The target is the endoribonuclease YoeB: MEYRIFISKKVKKDLELIKSLPNLKKNVDNLLKLISKNPFQTPPTYEKFVGNYKGMYSRRINRQHRLVYKVEEESKAVIIVSMWNHYEF

The starting binder is a nanobody, numbered sequentially along its chain: QVQLVESGGGLVQAGGSLRLSCAASGRTDGLLGMGWFRQAPGKERESVAAIEALSGITHYADSVKGRFTISRDNSKNTVYLQMNSLKPEDTAVYYCAAKGFRPSDPSEVVVYWGQGTQVTVSS

Predicted complex (target, then binder):
């Protein structure tokens, strides 16, 4: 049973920008497939947010980049909330 | 909102050590990472070291690898930078920074900066 993937407007723009970075795009595509099948699949590992961000999760795309998503279990949906670079402030 | 307060800067002779501290307060549950940056006079601000809030994975600039260590206390609200084998080239204002979700909109990632603490390494 697969989860439906919804991608925020911000992340859609980020995905267009990384088309010129084929390794990063490939890693994101592979993560989206994995999340669609099972957002809690381990391995590979994921991190859980707490407090006001409970229900949100972070997975590694590569050494520097992370993908953050929210799981809506009642509707079997995953919302891709953000993609960020750990080294760039 | 997140507030960051640095401490531990000062004057030290080359080859010496210093330990910087950064205490985070406020809405810290949305933090993605914390780190140290530095800016020498006339130079661009540069990344020194960072630690991921959730995983604890660390990253270092090549210029400080093997000499500097980033760590945090048990509460994970205070981050440290242990600086060993200091060189005159390490002289700069050191800034603590944190990256986290905007509280009203988790699709937005914002950066919070501390006030900076001066580190001066004399020869």

The site spans YoeB's strands and neighbouring loops. Target F49, N52 and Y53 meet the binder's CDR1 and CDR3, target E47 and R66 meet CDR2, and the aromatic-rich stretch from target W84 to F89 touches all three CDRs and the framework. All structures and binding outcomes here are computed predictions, with nothing measured in an experiment.

## Mutant 1: E52Q

Is E52Q a gain, a loss or neutral for predicted binding? A loss. Binder E52 in CDR2 forms a salt bridge with target R66 and touches target H86, whereas the mutant cannot be placed reliably. Glutamine is similar in size but neutral, so the charge probably matters. The starting design remains the running best.

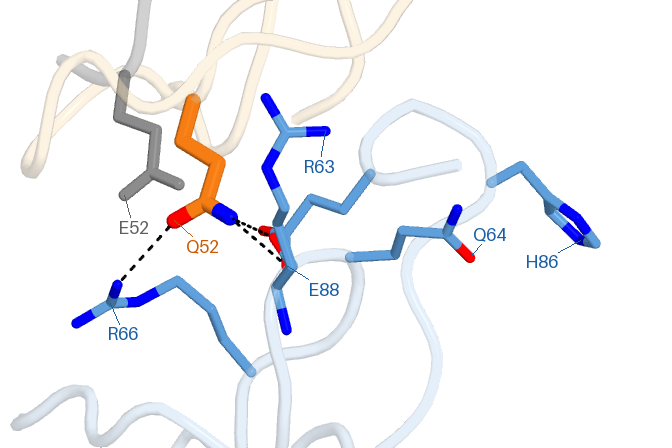
E52Q near target R66 and H86, with the old side chain gray, the new one orange and target residues blue. The close-ups each come from a single predicted structure, whose polar contacts are dashed; only those that persist from model to model count as bonds in the text.

## Mutant 2: D29E

Is modelled binding better or worse with D29E? Worse, so aspartate stays. Binder D29 in CDR1 hydrogen-bonds to the backbone and side chain of target N52 and rests against target Y53. Glutamate leaves the binding geometry uncertain despite keeping the charge, suggesting that these bonds need the shorter reach.

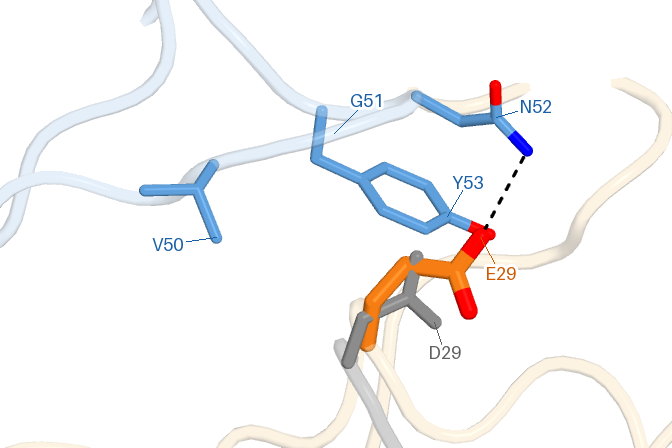
D29E beside target N52 and Y53.

## Mutant 3: A50F

What does A50F do to the computed strength of the complex? It strengthens it and joins the running best. Binder A50 in CDR2 only grazes target H86, while phenylalanine reaches target W84, H86 and F89. Its ring plausibly fills empty space among theirs.

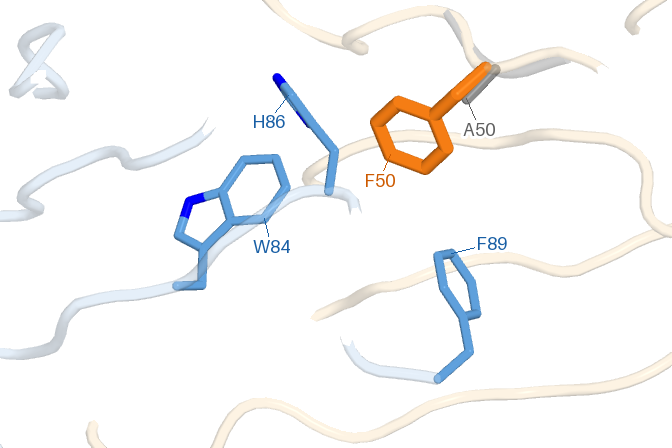
A50F with target W84, H86 and F89.

## Mutant 4: F101L

Would F101L be expected to mature affinity? Yes, and it is kept. Binder F101 in CDR3 contacts target F49, Y53, M56 and V68, of which leucine retains F49 and Y53. Lost contacts do not readily explain a gain, though a potentially repulsive approach between binder K65 and target R63 also disappears.

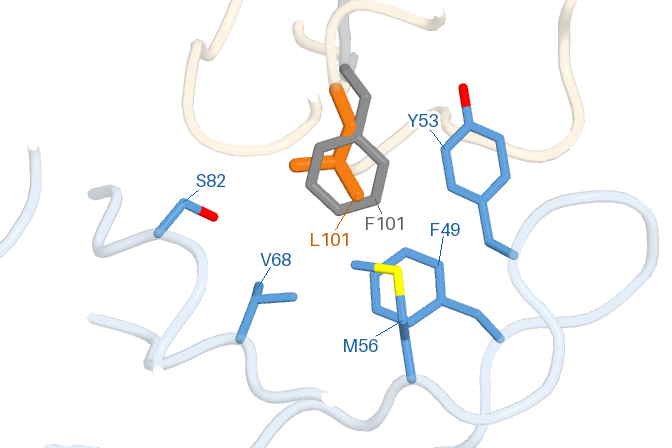
F101L with target F49, Y53, M56 and V68.

## Mutant 5: F50Y

Does F50Y count as a gain, a loss or neutral? A large predicted loss, so phenylalanine stays. Tyrosine still touches target H86 and F89 but loses target W84. Its added hydroxyl may be hard to accommodate among these rings, since burying a polar group is often costly.

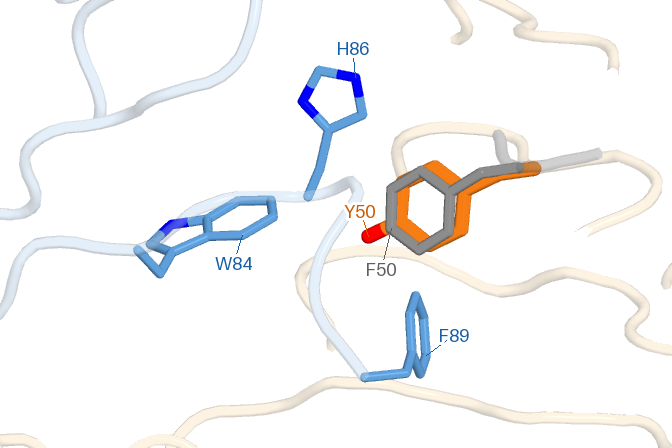
F50Y beside target W84, H86 and F89.

## Mutant 6: G33M

Does G33M make predicted binding better or worse? Better, and it is carried forward. Binder G33 in CDR1 has no stable contact, whereas methionine lies against target W84 and H86. Binder F50 gives up target W84, so the flexible newcomer seems to take over that packing.

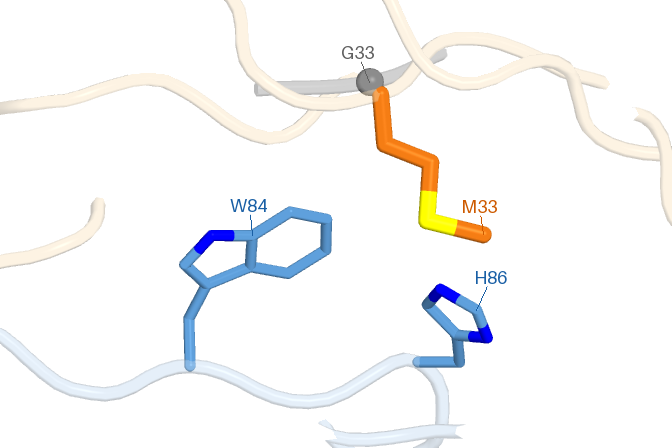
G33M with target W84 and H86.

## Mutant 7: L54I and A98M

What do L54I and A98M together do to the modelled complex? They weaken it greatly, and both are dropped. In CDR2, isoleucine keeps leucine's contacts with target E47 and F49, but binder S55 loses target E47. In CDR3, alanine's faint touch on target F89 gives way to a methionine with no lasting contact. Neither substitution can be blamed alone.

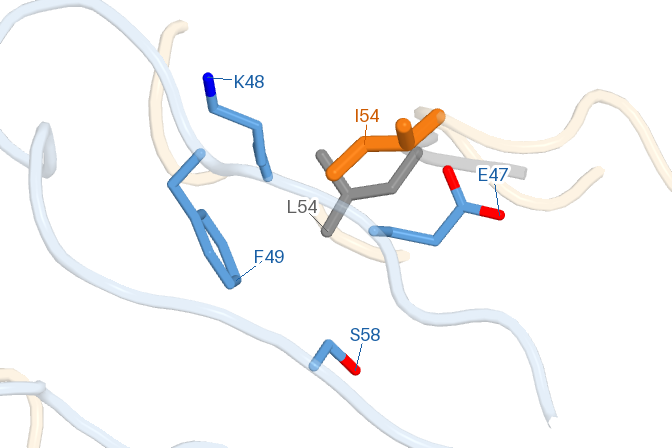
L54I near target E47 and F49.

## Mutant 8: D29P and S107T

Would D29P with S107T mature affinity? No, predicted affinity erodes sharply, and neither is kept. Proline forfeits the hydrogen bonds to target N52, which also loses contact with binder R27. In CDR3, threonine settles against target S8, which serine only brushes. The missing bonds are the likelier cause, though the pair does not isolate them.

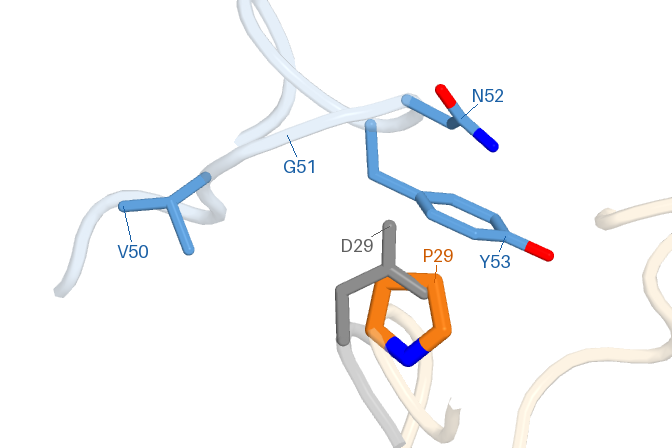
D29P beside target N52 and Y53.

## Mutant 9: S107N

Is S107N a gain, a loss or neutral for computed binding? A loss, so serine stays. Binder S107 lightly brushes target S8, K10, V81 and S82, while asparagine hydrogen-bonds to the backbone of target V81. That bond may not repay the cost of fitting a larger side chain.

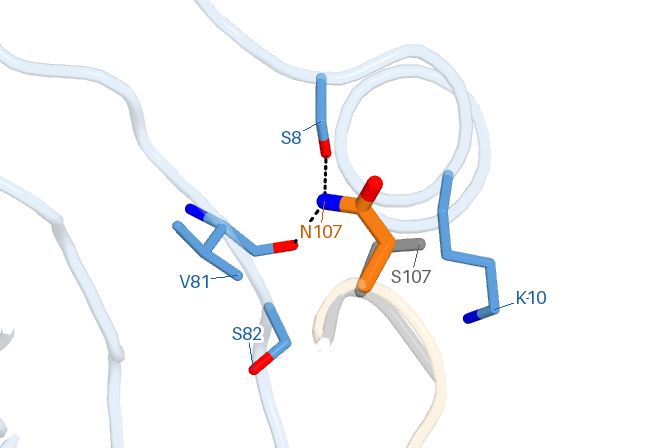
S107N with target S8, K10, V81 and S82.

## Mutant 10: L32I

Is binding expected to be better or worse with L32I? Far worse, and leucine is retained. Both isomers contact target F49 and W84 from CDR1, so the contacts do not explain the drop. Isoleucine branches closer to the backbone and may fit the loop poorly.

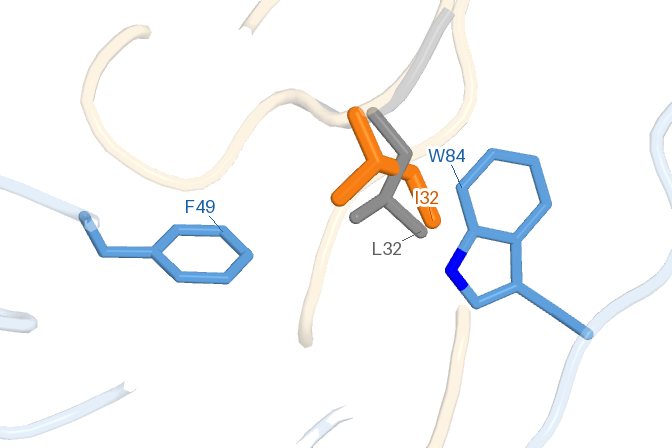
L32I beside target F49 and W84.

## Mutant 11: G35V and I57F

How do G35V and I57F affect the predicted strength of the complex? They raise it, and both enter the running best. Neither original residue holds a steady contact. Now valine in CDR1 meets target F89, and phenylalanine in CDR2 meets target H86 as binder H59 loses it. Added nonpolar packing probably helps, but the credit belongs to the pair.

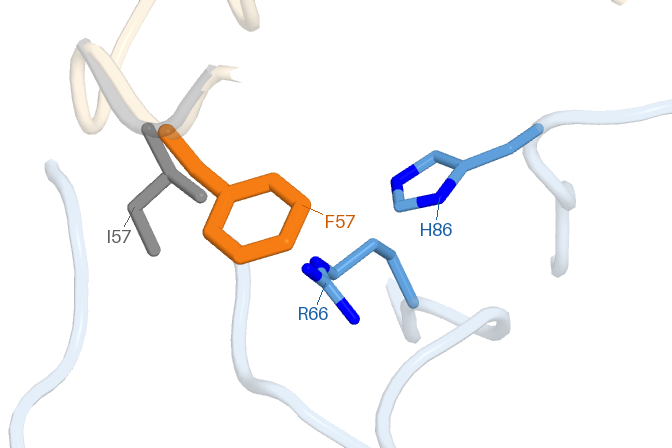
I57F near target R66 and H86.

## Mutant 12: M33L

Is M33L an affinity-maturing substitution? No, computed affinity stays about flat, and methionine remains. Binder M33 by now touches target W84, H86 and F89, and leucine does the same. Either hydrophobic side chain appears to fill the space adequately.

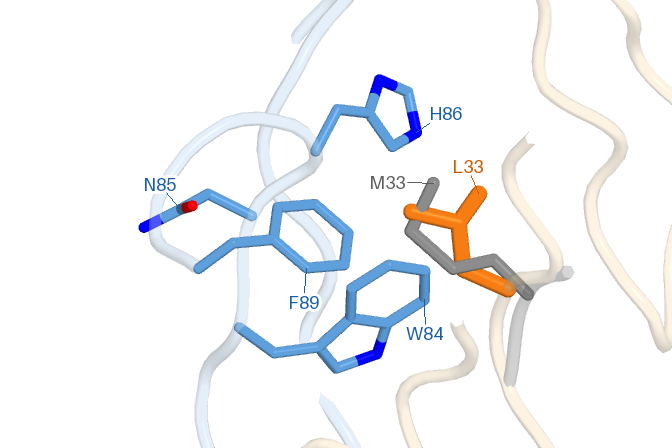
M33L with target W84, H86 and F89.

## Mutant 13: E108K

Would you call E108K a gain, a loss or neutral? Roughly neutral for predicted binding, so it is not adopted. Binder E108 in CDR3 touches target K10 without a salt bridge, and lysine loses that contact. Tolerance of a charge reversal suggests that this pairing contributes little.

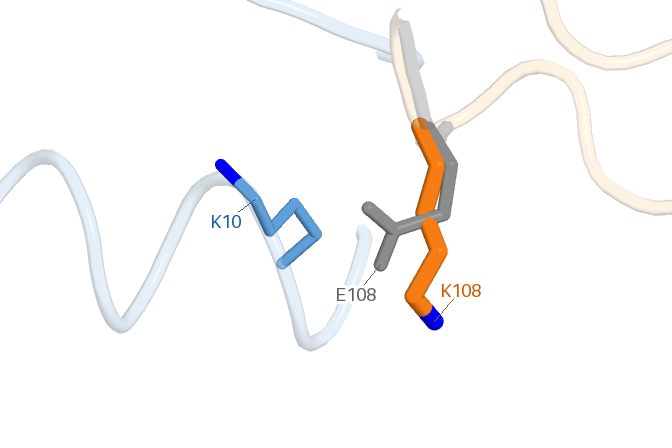
E108K near target K10.

## Mutant 14: F50Q

Is modelled binding better or worse with F50Q? Worse, and the running best stands. Glutamine trades the ring's packing against target H86 for a hydrogen bond, and binder F57 loses that histidine too. As with tyrosine, a polar group seems less suitable here than a plain ring.

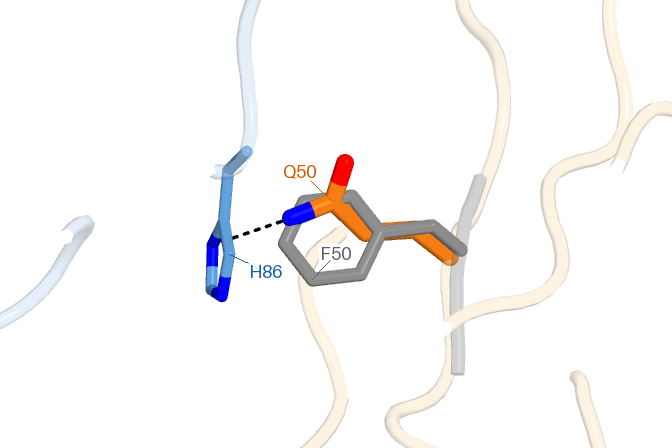
F50Q beside target H86.

## Mutant 15: E52W and L54V

What do E52W and L54V do to the complex? They are predicted to weaken it severely, and both are discarded. Binder E52 pairs with target R66, hydrogen-bonds to target H86 and touches target W84, while binder L54 covers target E47 and F49. The mutant has no dependable placement. Losing the salt bridge is a plausible cause, given E52Q, but tryptophan's bulk or the shorter valine may contribute.

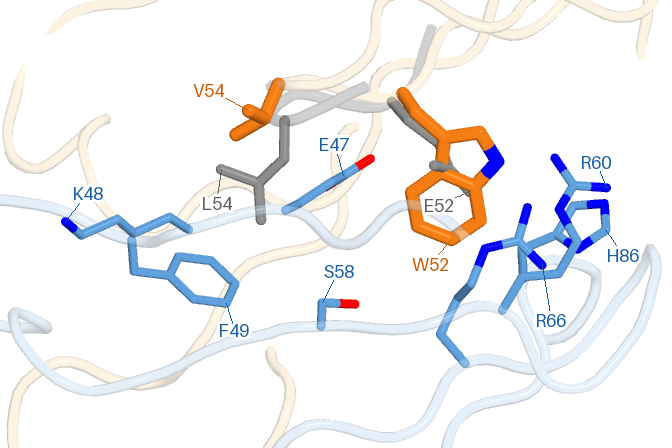
E52W and L54V with target E47, F49, R66 and H86.

## Mutant 16: S107L

Would S107L mature affinity? No, it erodes predicted affinity and is set aside. Serine now rests on target V81, whereas leucine contacts target M56 instead. Binder P106 also loses target V81, and binder E108 loses target K10, suggesting that extra bulk displaces this part of CDR3.

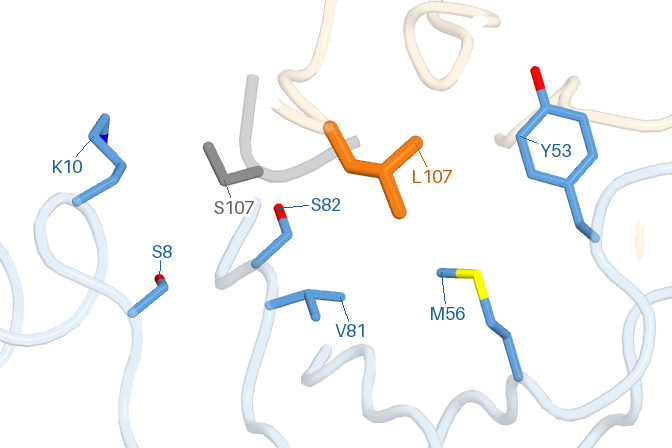
S107L with target K10, M56 and V81.

## Mutant 17: G30W

Is G30W a gain, a loss or neutral for modelled binding? A loss, so glycine stays. Binder G30 in CDR1 skims target F49 and Y53. Tryptophan leans on that tyrosine while binder L101 loses it, so the new ring may displace a useful contact.

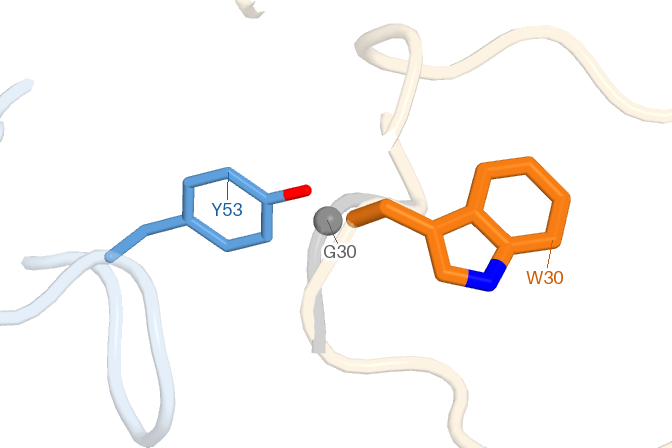
G30W beside target Y53.

## What the target wants

The overall best design carries G33M, G35V, A50F, I57F and F101L, and is predicted to bind far better than the start: QVQLVESGGGLVQAGGSLRLSCAASGRTDGLLMMVWFRQAPGKERESVAFIEALSGFTHYADSVKGRFTISRDNSKNTVYLQMNSLKPEDTAVYYCAAKGLRPSDPSEVVVYWGQGTQVTVSS

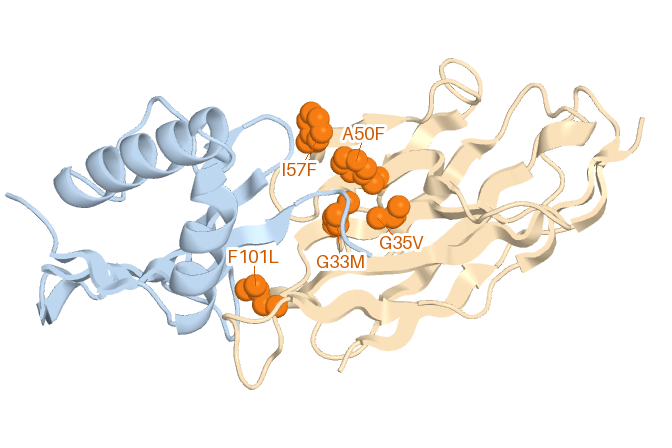
The whole final complex, with the target pale blue, the binder pale orange and side chains that differ from the start as orange spheres.

The predictions favor hydrophobic packing around target W84, H86 and F89. The binder supplies it with phenylalanine at 50, methionine or leucine at 33, and V35 and F57 as a pair, while its framework residues F37 and W113 also border target F89. Around target F49, they favor leucine at binder 32 and 101. Binder L54 lies there too, though it is only ever changed alongside another residue.

The favored polar anchors are binder E52, whose charge meets target R66, and binder D29, whose short side chain hydrogen-bonds to target N52. Binder 108 tolerates either charge. The predictions argue against altering those anchors, putting polar groups at binder 50, using isoleucine at 32, or adding bulk at 30 and 107, even when doing so creates a new contact.